Nanobody mutations against a Planctomycetota BFN domain-containing protein

The site on this BFN domain-containing protein from a Planctomycetota bacterium posed a problem of mixed chemistry. Leucines and valines lay among polar and charged residues across helices, strands and loops, so a binder had to cover greasy surface without stranding groups that need water or a hydrogen-bond partner.

Target sequence, possibly one domain of the protein: MSRTLAHVTKLVQVDGHSHQLLHISEVDGERTLEVMIERNALIAIRSALVGEKNTRPITSDLCTSIIHGLNGTVHETEIHHFDNGTYFAELRLSDSSGKAISIDCRPSDAIAVCLQVNAPIYISETVWDKV

Starting nanobody, 115 residues: QVQLVESGGALVQPGGSLRLSCAASGFTLRHYIMRWYRQAPGKEREWVAGMSSGGVFTSYEDSVKGRFTISRDDARNTVYLQMNSLKPEDTAVYYCNVYRGRDYWGQGTQVTVSS

The two are predicted to dock like this:
């Protein structure tokens, strides 16, 4: 199935709630996903979007550092499945020998990592069809 | 090869304004997160401002919010930092930065705010 390139277009902080909203839109289209994410994930994505380094490494910083420390490369993420209100993403990377590795991730974590390294974000047509 | 070249640093009086430029070559800057950092003597380099790929999001370090503005000119492949209401505490070497598999830095441009 085909997929489309996407980017983060909006972060919505909802006062008094632990869950926040992430808007991900097609780069060359009109479609948008709204994904519920946790406050800590919103903070990670906001920092990554503008390249702000946190005073102390947060979890997504640690993930990127571990991948880099093992001589891995982050290639992309794809939000590829939607089931019962939950979005599923894969973080796609390679190890030091160039072997392809796919890791199941929450969209928010995969997006934060990809933003840190300027890797593309994709949404499958399968996901678009269900929203 | 990736190159970043900063310019526009000068000696200015408190309350003055400067516009810094960072000319990029070897990549198309609008596809990357572009950042400004600064380093005062004896201090660590600190993040000042950032602009997301595509330019939708910008953010600033608290002490410069409302005074500094990051912008870009895609036709010239150049990112800017407009600095208004300058204070002596803004005295530093200012660096432009991009991450493309690793961090790339320019040579920096000196901004000095003094009477």
């Amino acid at each position: 199935m085909s997929r489309t390139l996407a980017h983060v277009t909006k972060l919505v902080q909802v006062d008094g709630h632990s869950h926040q909203l992430l808007h991900i839109s097609e780069v060359d289209g009109e479609r948008t996903l709204e994904v519920m994410i946790e406050r800590n994930a919103l903070i990670a994505i906001r920092s990554a979007l503008v390249g702000e380094k946190n005073t102390r490494p947060i979890t997504s910083d640690l993930c990127t550092s571990i991948i880099h420390g093992l001589n891995g490369t982050v290639h992309e993420t794809e939000i590829h499945h939607f089931d019962n209100g939950t979005y599923f993403a894969e973080l796609r990377l390679s190890d030091s020998s160039g072997k392809a590795i796919s890791i199941d991730c929450r969209p928010s974590d995969a997006i934060a990592v990809c933003l840190q390294v300027n890797a593309p974000i994709y949404i499958s047509e399968t996901v678009w069809d269900k929203v | 090869q990736v190159q970043l070249v900063e310019s526009g640093g000068a000696l200015v009086q408190p309350g003055g304004s400067l516009r810094l430029s960072c000319a990029a070559s070897g990549f198309t800057l609008r596809h990357y997160i572009m950042r400004w950092y600064r380093q005062a003597p004896g201090k660590e380099r600190e993040w000042v401002a950032g602009m997301s790929s595509g330019g939708v999001f910008t953010s600033y370090e608290d002490s410069v919010k409302g005074r500094f503005t990051i912008s870009r000119d895609d036709a010239r492949n150049t990112v800017y930092l407009q600095m208004n209401s300058l204070k002596p505490e803004d005295t530093a070497v200012y660096y432009c930065n991009v991450y493309r598999g690793r961090d790339y830095w320019g040579q920096g441009t000196q901004v000095t705010v003094s009477s």

All structures and binding effects described here were computed, not measured. Numbering is sequential along each chain and follows no antibody scheme. Each design was made from, and compared with, the best one so far, called the incumbent.

1. I33L changed a CDR1 residue that lay against target L49 and V50 and hydrogen-bonded through its backbone to target N118. With this mutation, the complex was predicted to be less stable, and the starting design remained the incumbent. No reliable pose emerged. Since the two side chains are isomers, the fit probably depended on isoleucine's branching.

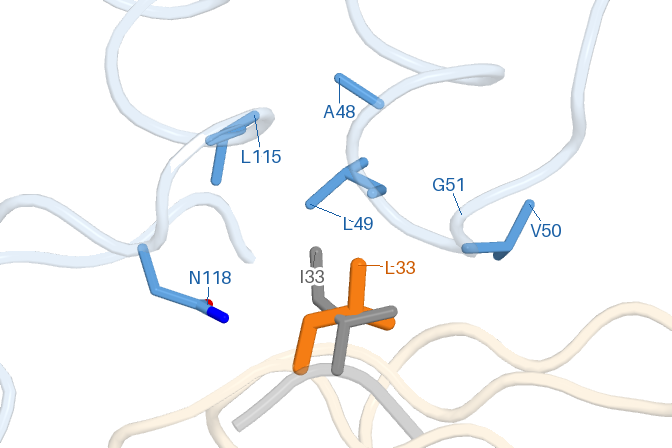
I33L near target L49, V50, L115 and N118, with the old side chain gray, the new one orange and target residues blue. Each close-up shows one of several predicted models, with close polar atoms joined by dashes; the text goes by what most predictions agree on, which may be fewer bonds.

2. F57V replaced a CDR2 ring that touched target V8, T9, K10 and L49. The variant was predicted to bind less tightly than the incumbent and was dropped. It could not be placed with confidence. Valine was probably too short to span the target's strand and helix.

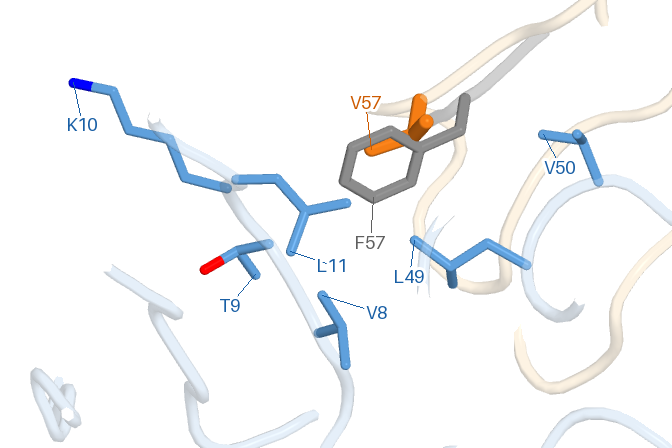
F57V beside target V8, T9, K10 and L49.

3. V56H altered a CDR2 residue that only grazed target T9. Here the mutation raised predicted binding and was carried forward. The histidine rested against T9, and its larger, polar ring may have suited that threonine better than valine had.

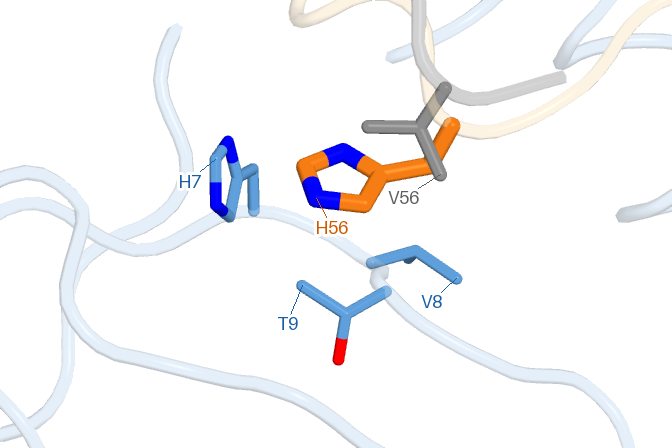
V56H beside target H7, V8 and T9.

4. H31Y exchanged a CDR1 histidine in faint contact with target N118. Once the binder acquired it, the modelled complex was more stable, and this design became the incumbent. The tyrosine lay against target L5, while binder I33 gained contact with target L115. The longer ring plausibly covered nonpolar surface that histidine had missed.

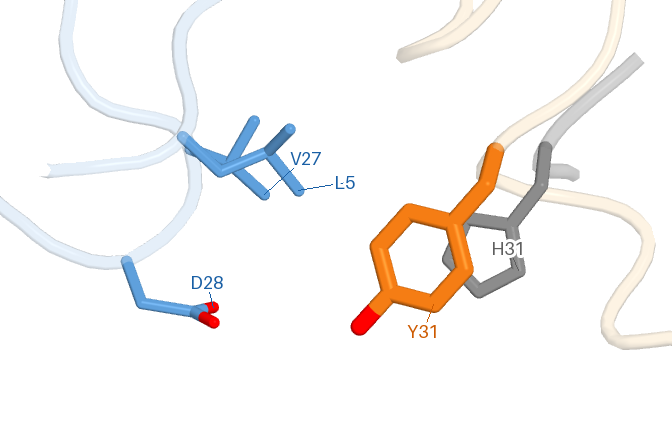
H31Y with target L5, V27 and D28.

5. F57W enlarged the CDR2 ring, which by then touched target V8, T9, K10, L11 and L49. This variant was expected to bind far less tightly than the incumbent, so phenylalanine stayed. No trustworthy pose was found. Aromatic character alone seemed insufficient, perhaps because the indole was too bulky for the space.

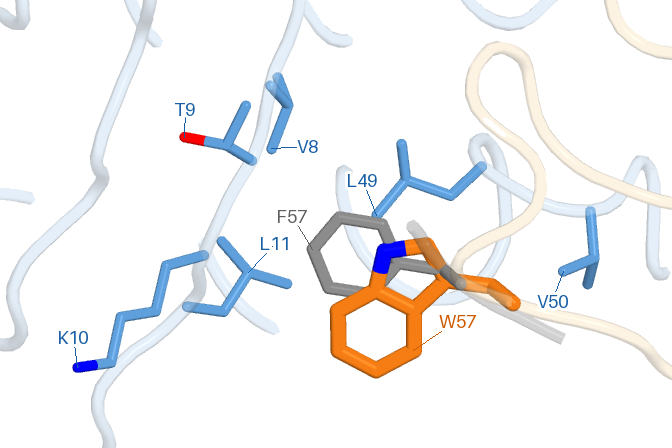
F57W among target V8, T9, K10, L11 and L49.

6. S59V changed a CDR2 serine that sat against target V50. Here the mutation sharply lowered predicted binding and was discarded. The binder's placement became uncertain. Although valine might seem a natural partner for another valine, its branch may have crowded the contact, or the serine hydroxyl may have mattered.

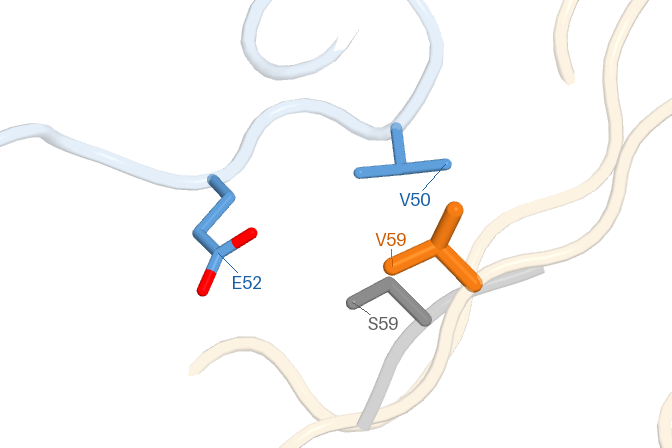
S59V near target V50 and E52.

7. Y31R replaced the CDR1 tyrosine lying against target L5. With arginine there, the complex was computed to be less stable, and tyrosine was kept. Arginine only brushed target L5, D28 and N118. It apparently gave up nonpolar packing without earning a salt bridge to the aspartate.

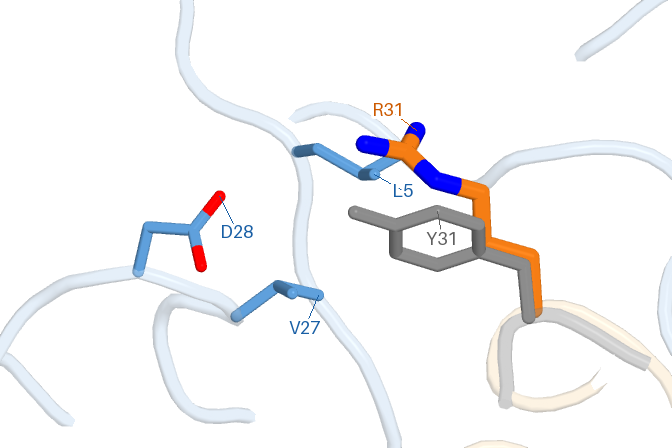
Y31R with target L5, V27 and D28.

8. H56L exchanged the CDR2 histidine, which now contacted target H7 as well as T9. The variant was predicted to bind far less tightly than the incumbent and was set aside. Leucine kept T9 but lost H7, and binder I33 lost its packing against target L115 and N118. Contact with H7 may therefore have helped seat the wider interface.

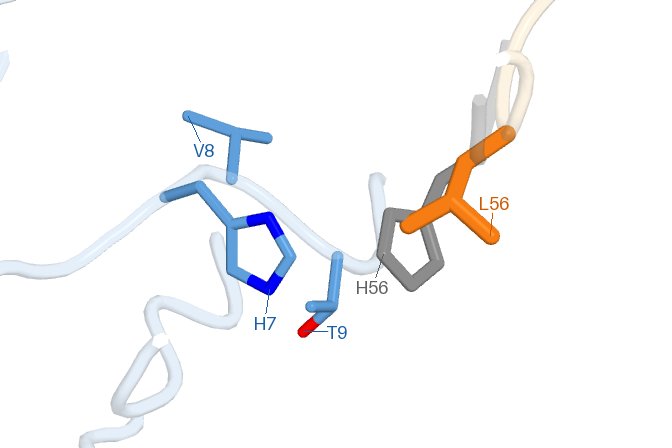
H56L beside target H7, V8 and T9.

9. G54F added a ring at a CDR2 glycine that scarcely reached target H7. Here the mutation greatly raised predicted binding, giving a new incumbent. Phenylalanine settled against target H7 and V27, although binder I33 lost contact with target L115. Burying surface that glycine had left open probably outweighed that loss.

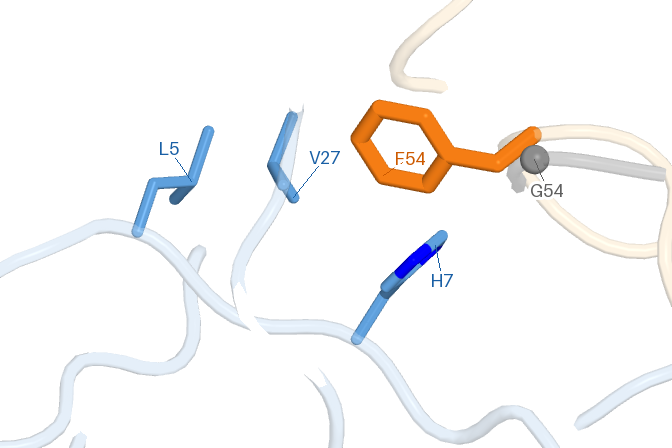
G54F near target L5, H7 and V27.

10. H56L was made again, now with F54 in the binder and the CDR2 histidine still touching target H7 and T9. In this background, the complex was predicted to be about as stable as before, and the incumbent stood. Leucine again retained only T9, and binder F57 lost target L11. Binder F54 may have made the histidine's contact with target H7 dispensable, suggesting that a mutation's cost depended on its neighbours.

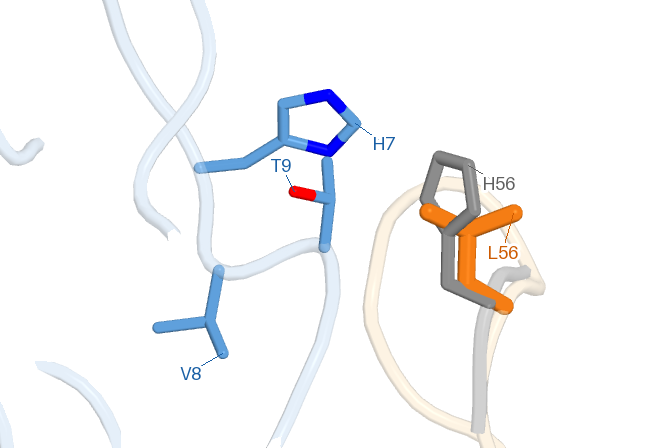
H56L with target H7, V8 and T9.

11. F57L put an aliphatic side chain in place of the CDR2 ring spanning target V8 through L11 and L49. The variant's predicted binding was far weaker than the incumbent's, and it was dropped. No dependable pose resulted. Leucine preserved hydrophobicity but presumably lacked the ring's reach and flat face.

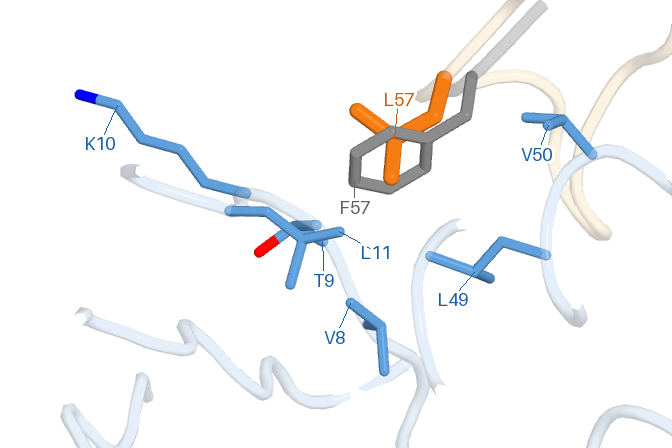
F57L among target V8, T9, K10, L11 and L49.

12. Y99M changed a CDR3 residue that leaned on target V117 and made a backbone hydrogen bond to target N118. Here the mutation lowered computed binding, so tyrosine stayed. Methionine kept both interactions, leaving the result unexplained by contacts. A rigid ring may have covered the valine better than a flexible chain.

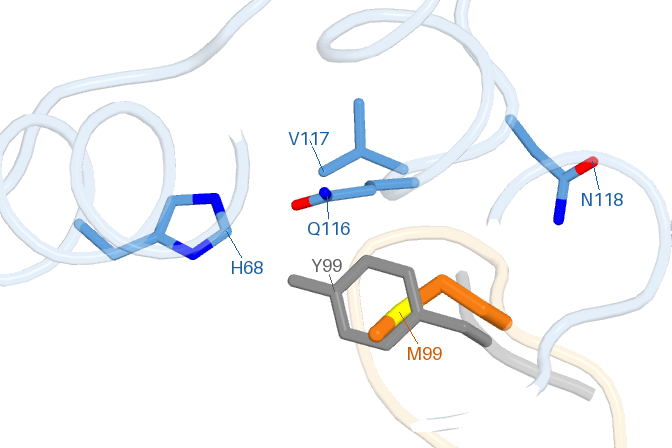
Y99M near target H68, Q116, V117 and N118.

13. Y32L replaced a CDR1 tyrosine resting against target N118. With leucine in place, the complex was expected to be less stable, and the mutation was not kept. Leucine still touched N118, so the contacts offered no clear cause. An aromatic face possibly suited the planar amide better.

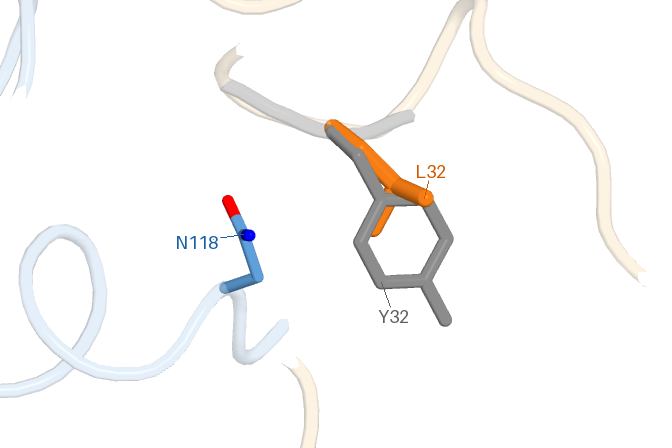
Y32L beside target N118.

14. R35K exchanged a CDR1 arginine that touched target G51 and hydrogen-bonded to its backbone. The variant was predicted to bind more tightly than the incumbent and replaced it. Lysine kept the contact without the bond. Meanwhile, binder framework residue W47 gained a hydrogen bond to the backbone of target V50 and packing against G51, and binder I33 regained target L115. The slimmer cation may have let these neighbours settle closer.

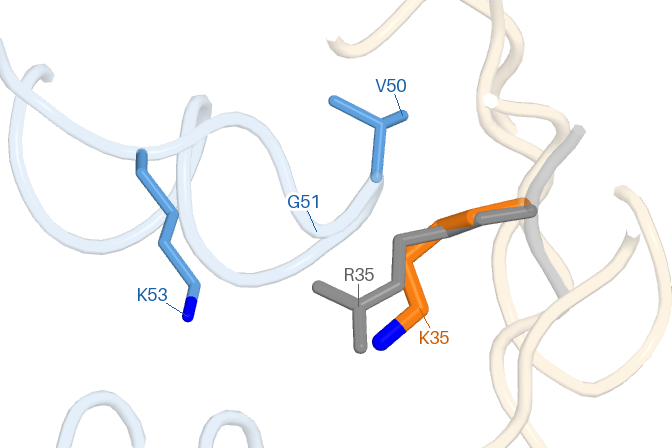
R35K near target V50, G51 and K53.

15. S52W enlarged a CDR2 serine lying against target L49. Here the mutation steeply lowered modelled binding and was discarded. The variant had no convincing pose. Serine already reached the target's helix, so there was probably no room for an indole.

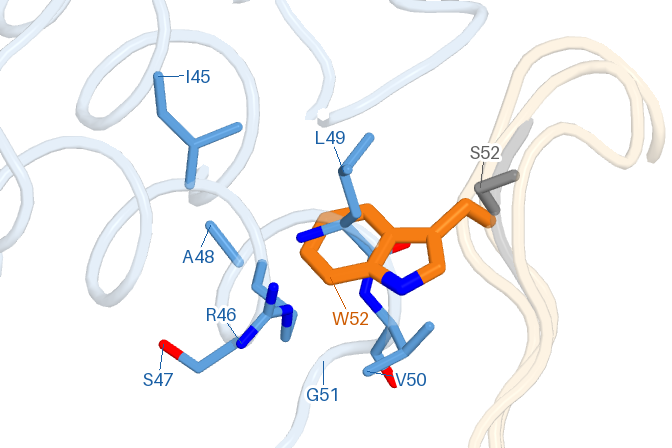
S52W laid onto the earlier design's pose, with target I45 through G51.

16. F57M substituted a flexible chain for the CDR2 ring contacting target V8 through L11 and L49. With methionine, the complex was predicted to be less stable, and the incumbent was retained. The new side chain reached L11 and L49 but lost V8, T9 and K10. It seemed able to meet the leucines but too narrow to cover the strand.

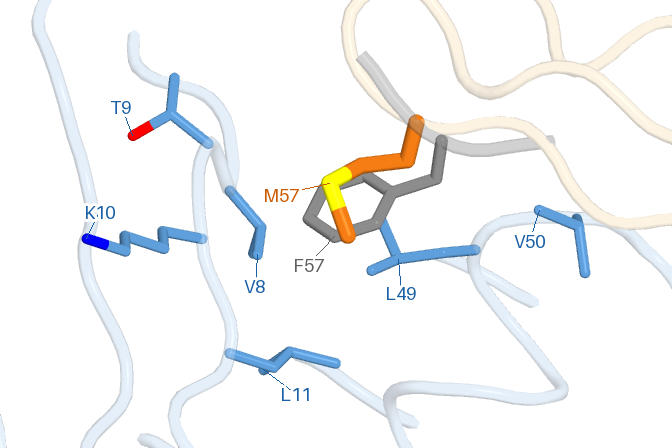
F57M with target V8, T9, K10, L11 and L49.

17. F57S placed a small polar residue at the same CDR2 position, where phenylalanine bridged that target strand and L49. The variant was computed to bind far less tightly than the incumbent and was dropped. Serine merely skimmed target L49 and V50, and binder W47 lost its hydrogen bond to the V50 backbone. Removing the ring likely left a gap and loosened nearby contacts.

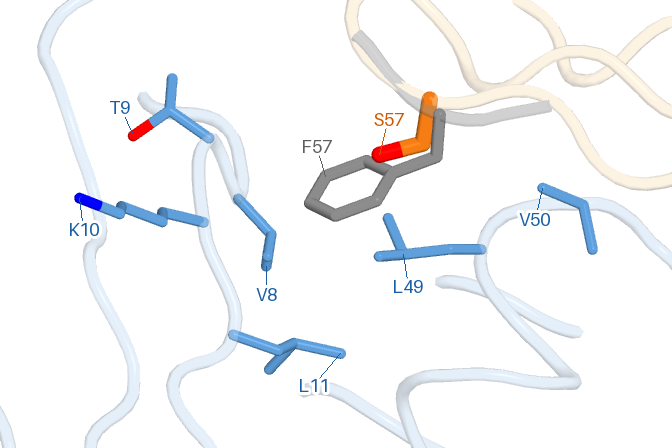
F57S near target V8 through L11, L49 and V50.

18. M51L altered a CDR2 residue in marginal contact with target L49 and V50. Here the mutation kept predicted binding about steady, and the incumbent was unchanged. Leucine made the same faint contacts, suggesting that this side chain contributed little to the interface.

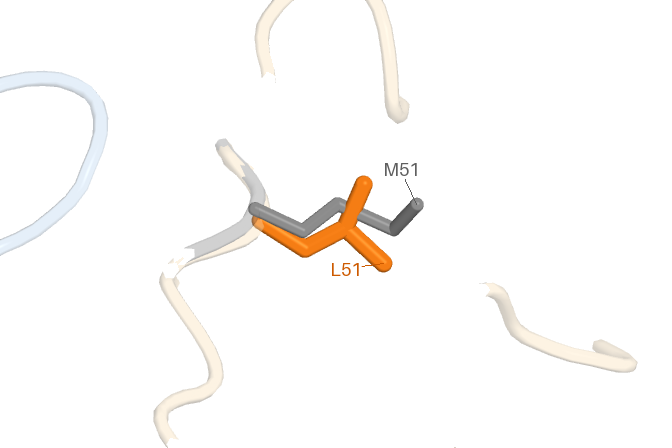
M51L, with no target residue close enough to be drawn.

The best design overall carried H31Y+R35K+G54F+V56H. It had a confidently modelled interface and was predicted to bind far better than the starting nanobody.

Final sequence: QVQLVESGGALVQPGGSLRLSCAASGFTLRYYIMKWYRQAPGKEREWVAGMSSFGHFTSYEDSVKGRFTISRDDARNTVYLQMNSLKPEDTAVYYCNVYRGRDYWGQGTQVTVSS

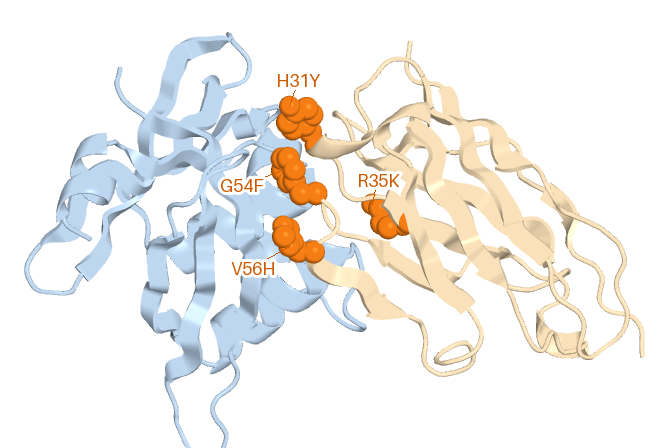
The whole final complex, with the target pale blue, the binder pale orange and side chains that differ from the start as orange spheres.

The predictions favored a binder that laid CDR2 rings along the target's strand: F54 against target H7 and V27, H56 against target H7 and T9, and F57 between target V8 through L11 and L49. Phenylalanine at binder position 57 outperformed every replacement tried, whether smaller, larger or more flexible. Position 56 tolerated leucine only once F54 was present.

Around target L49, V50 and G51, they favored isoleucine at binder position 33, small serines at 52 and 59, and lysine over arginine at 35, with binder W47 hydrogen-bonding to the target backbone. Target N118 was held by backbone hydrogen bonds from binder I33 and Y99. Tyrosine was preferred to the alternatives tried at binder positions 31, 32 and 99, although Y31 was no longer a main contact in the final model. That model also showed a salt bridge from binder R30 to target D28, which no mutation tested.

For predicted affinity, the changes to avoid were replacing binder F57, adding bulk at 52 or 59, shifting the branch at 33, and trading those tyrosines for non-aromatic side chains.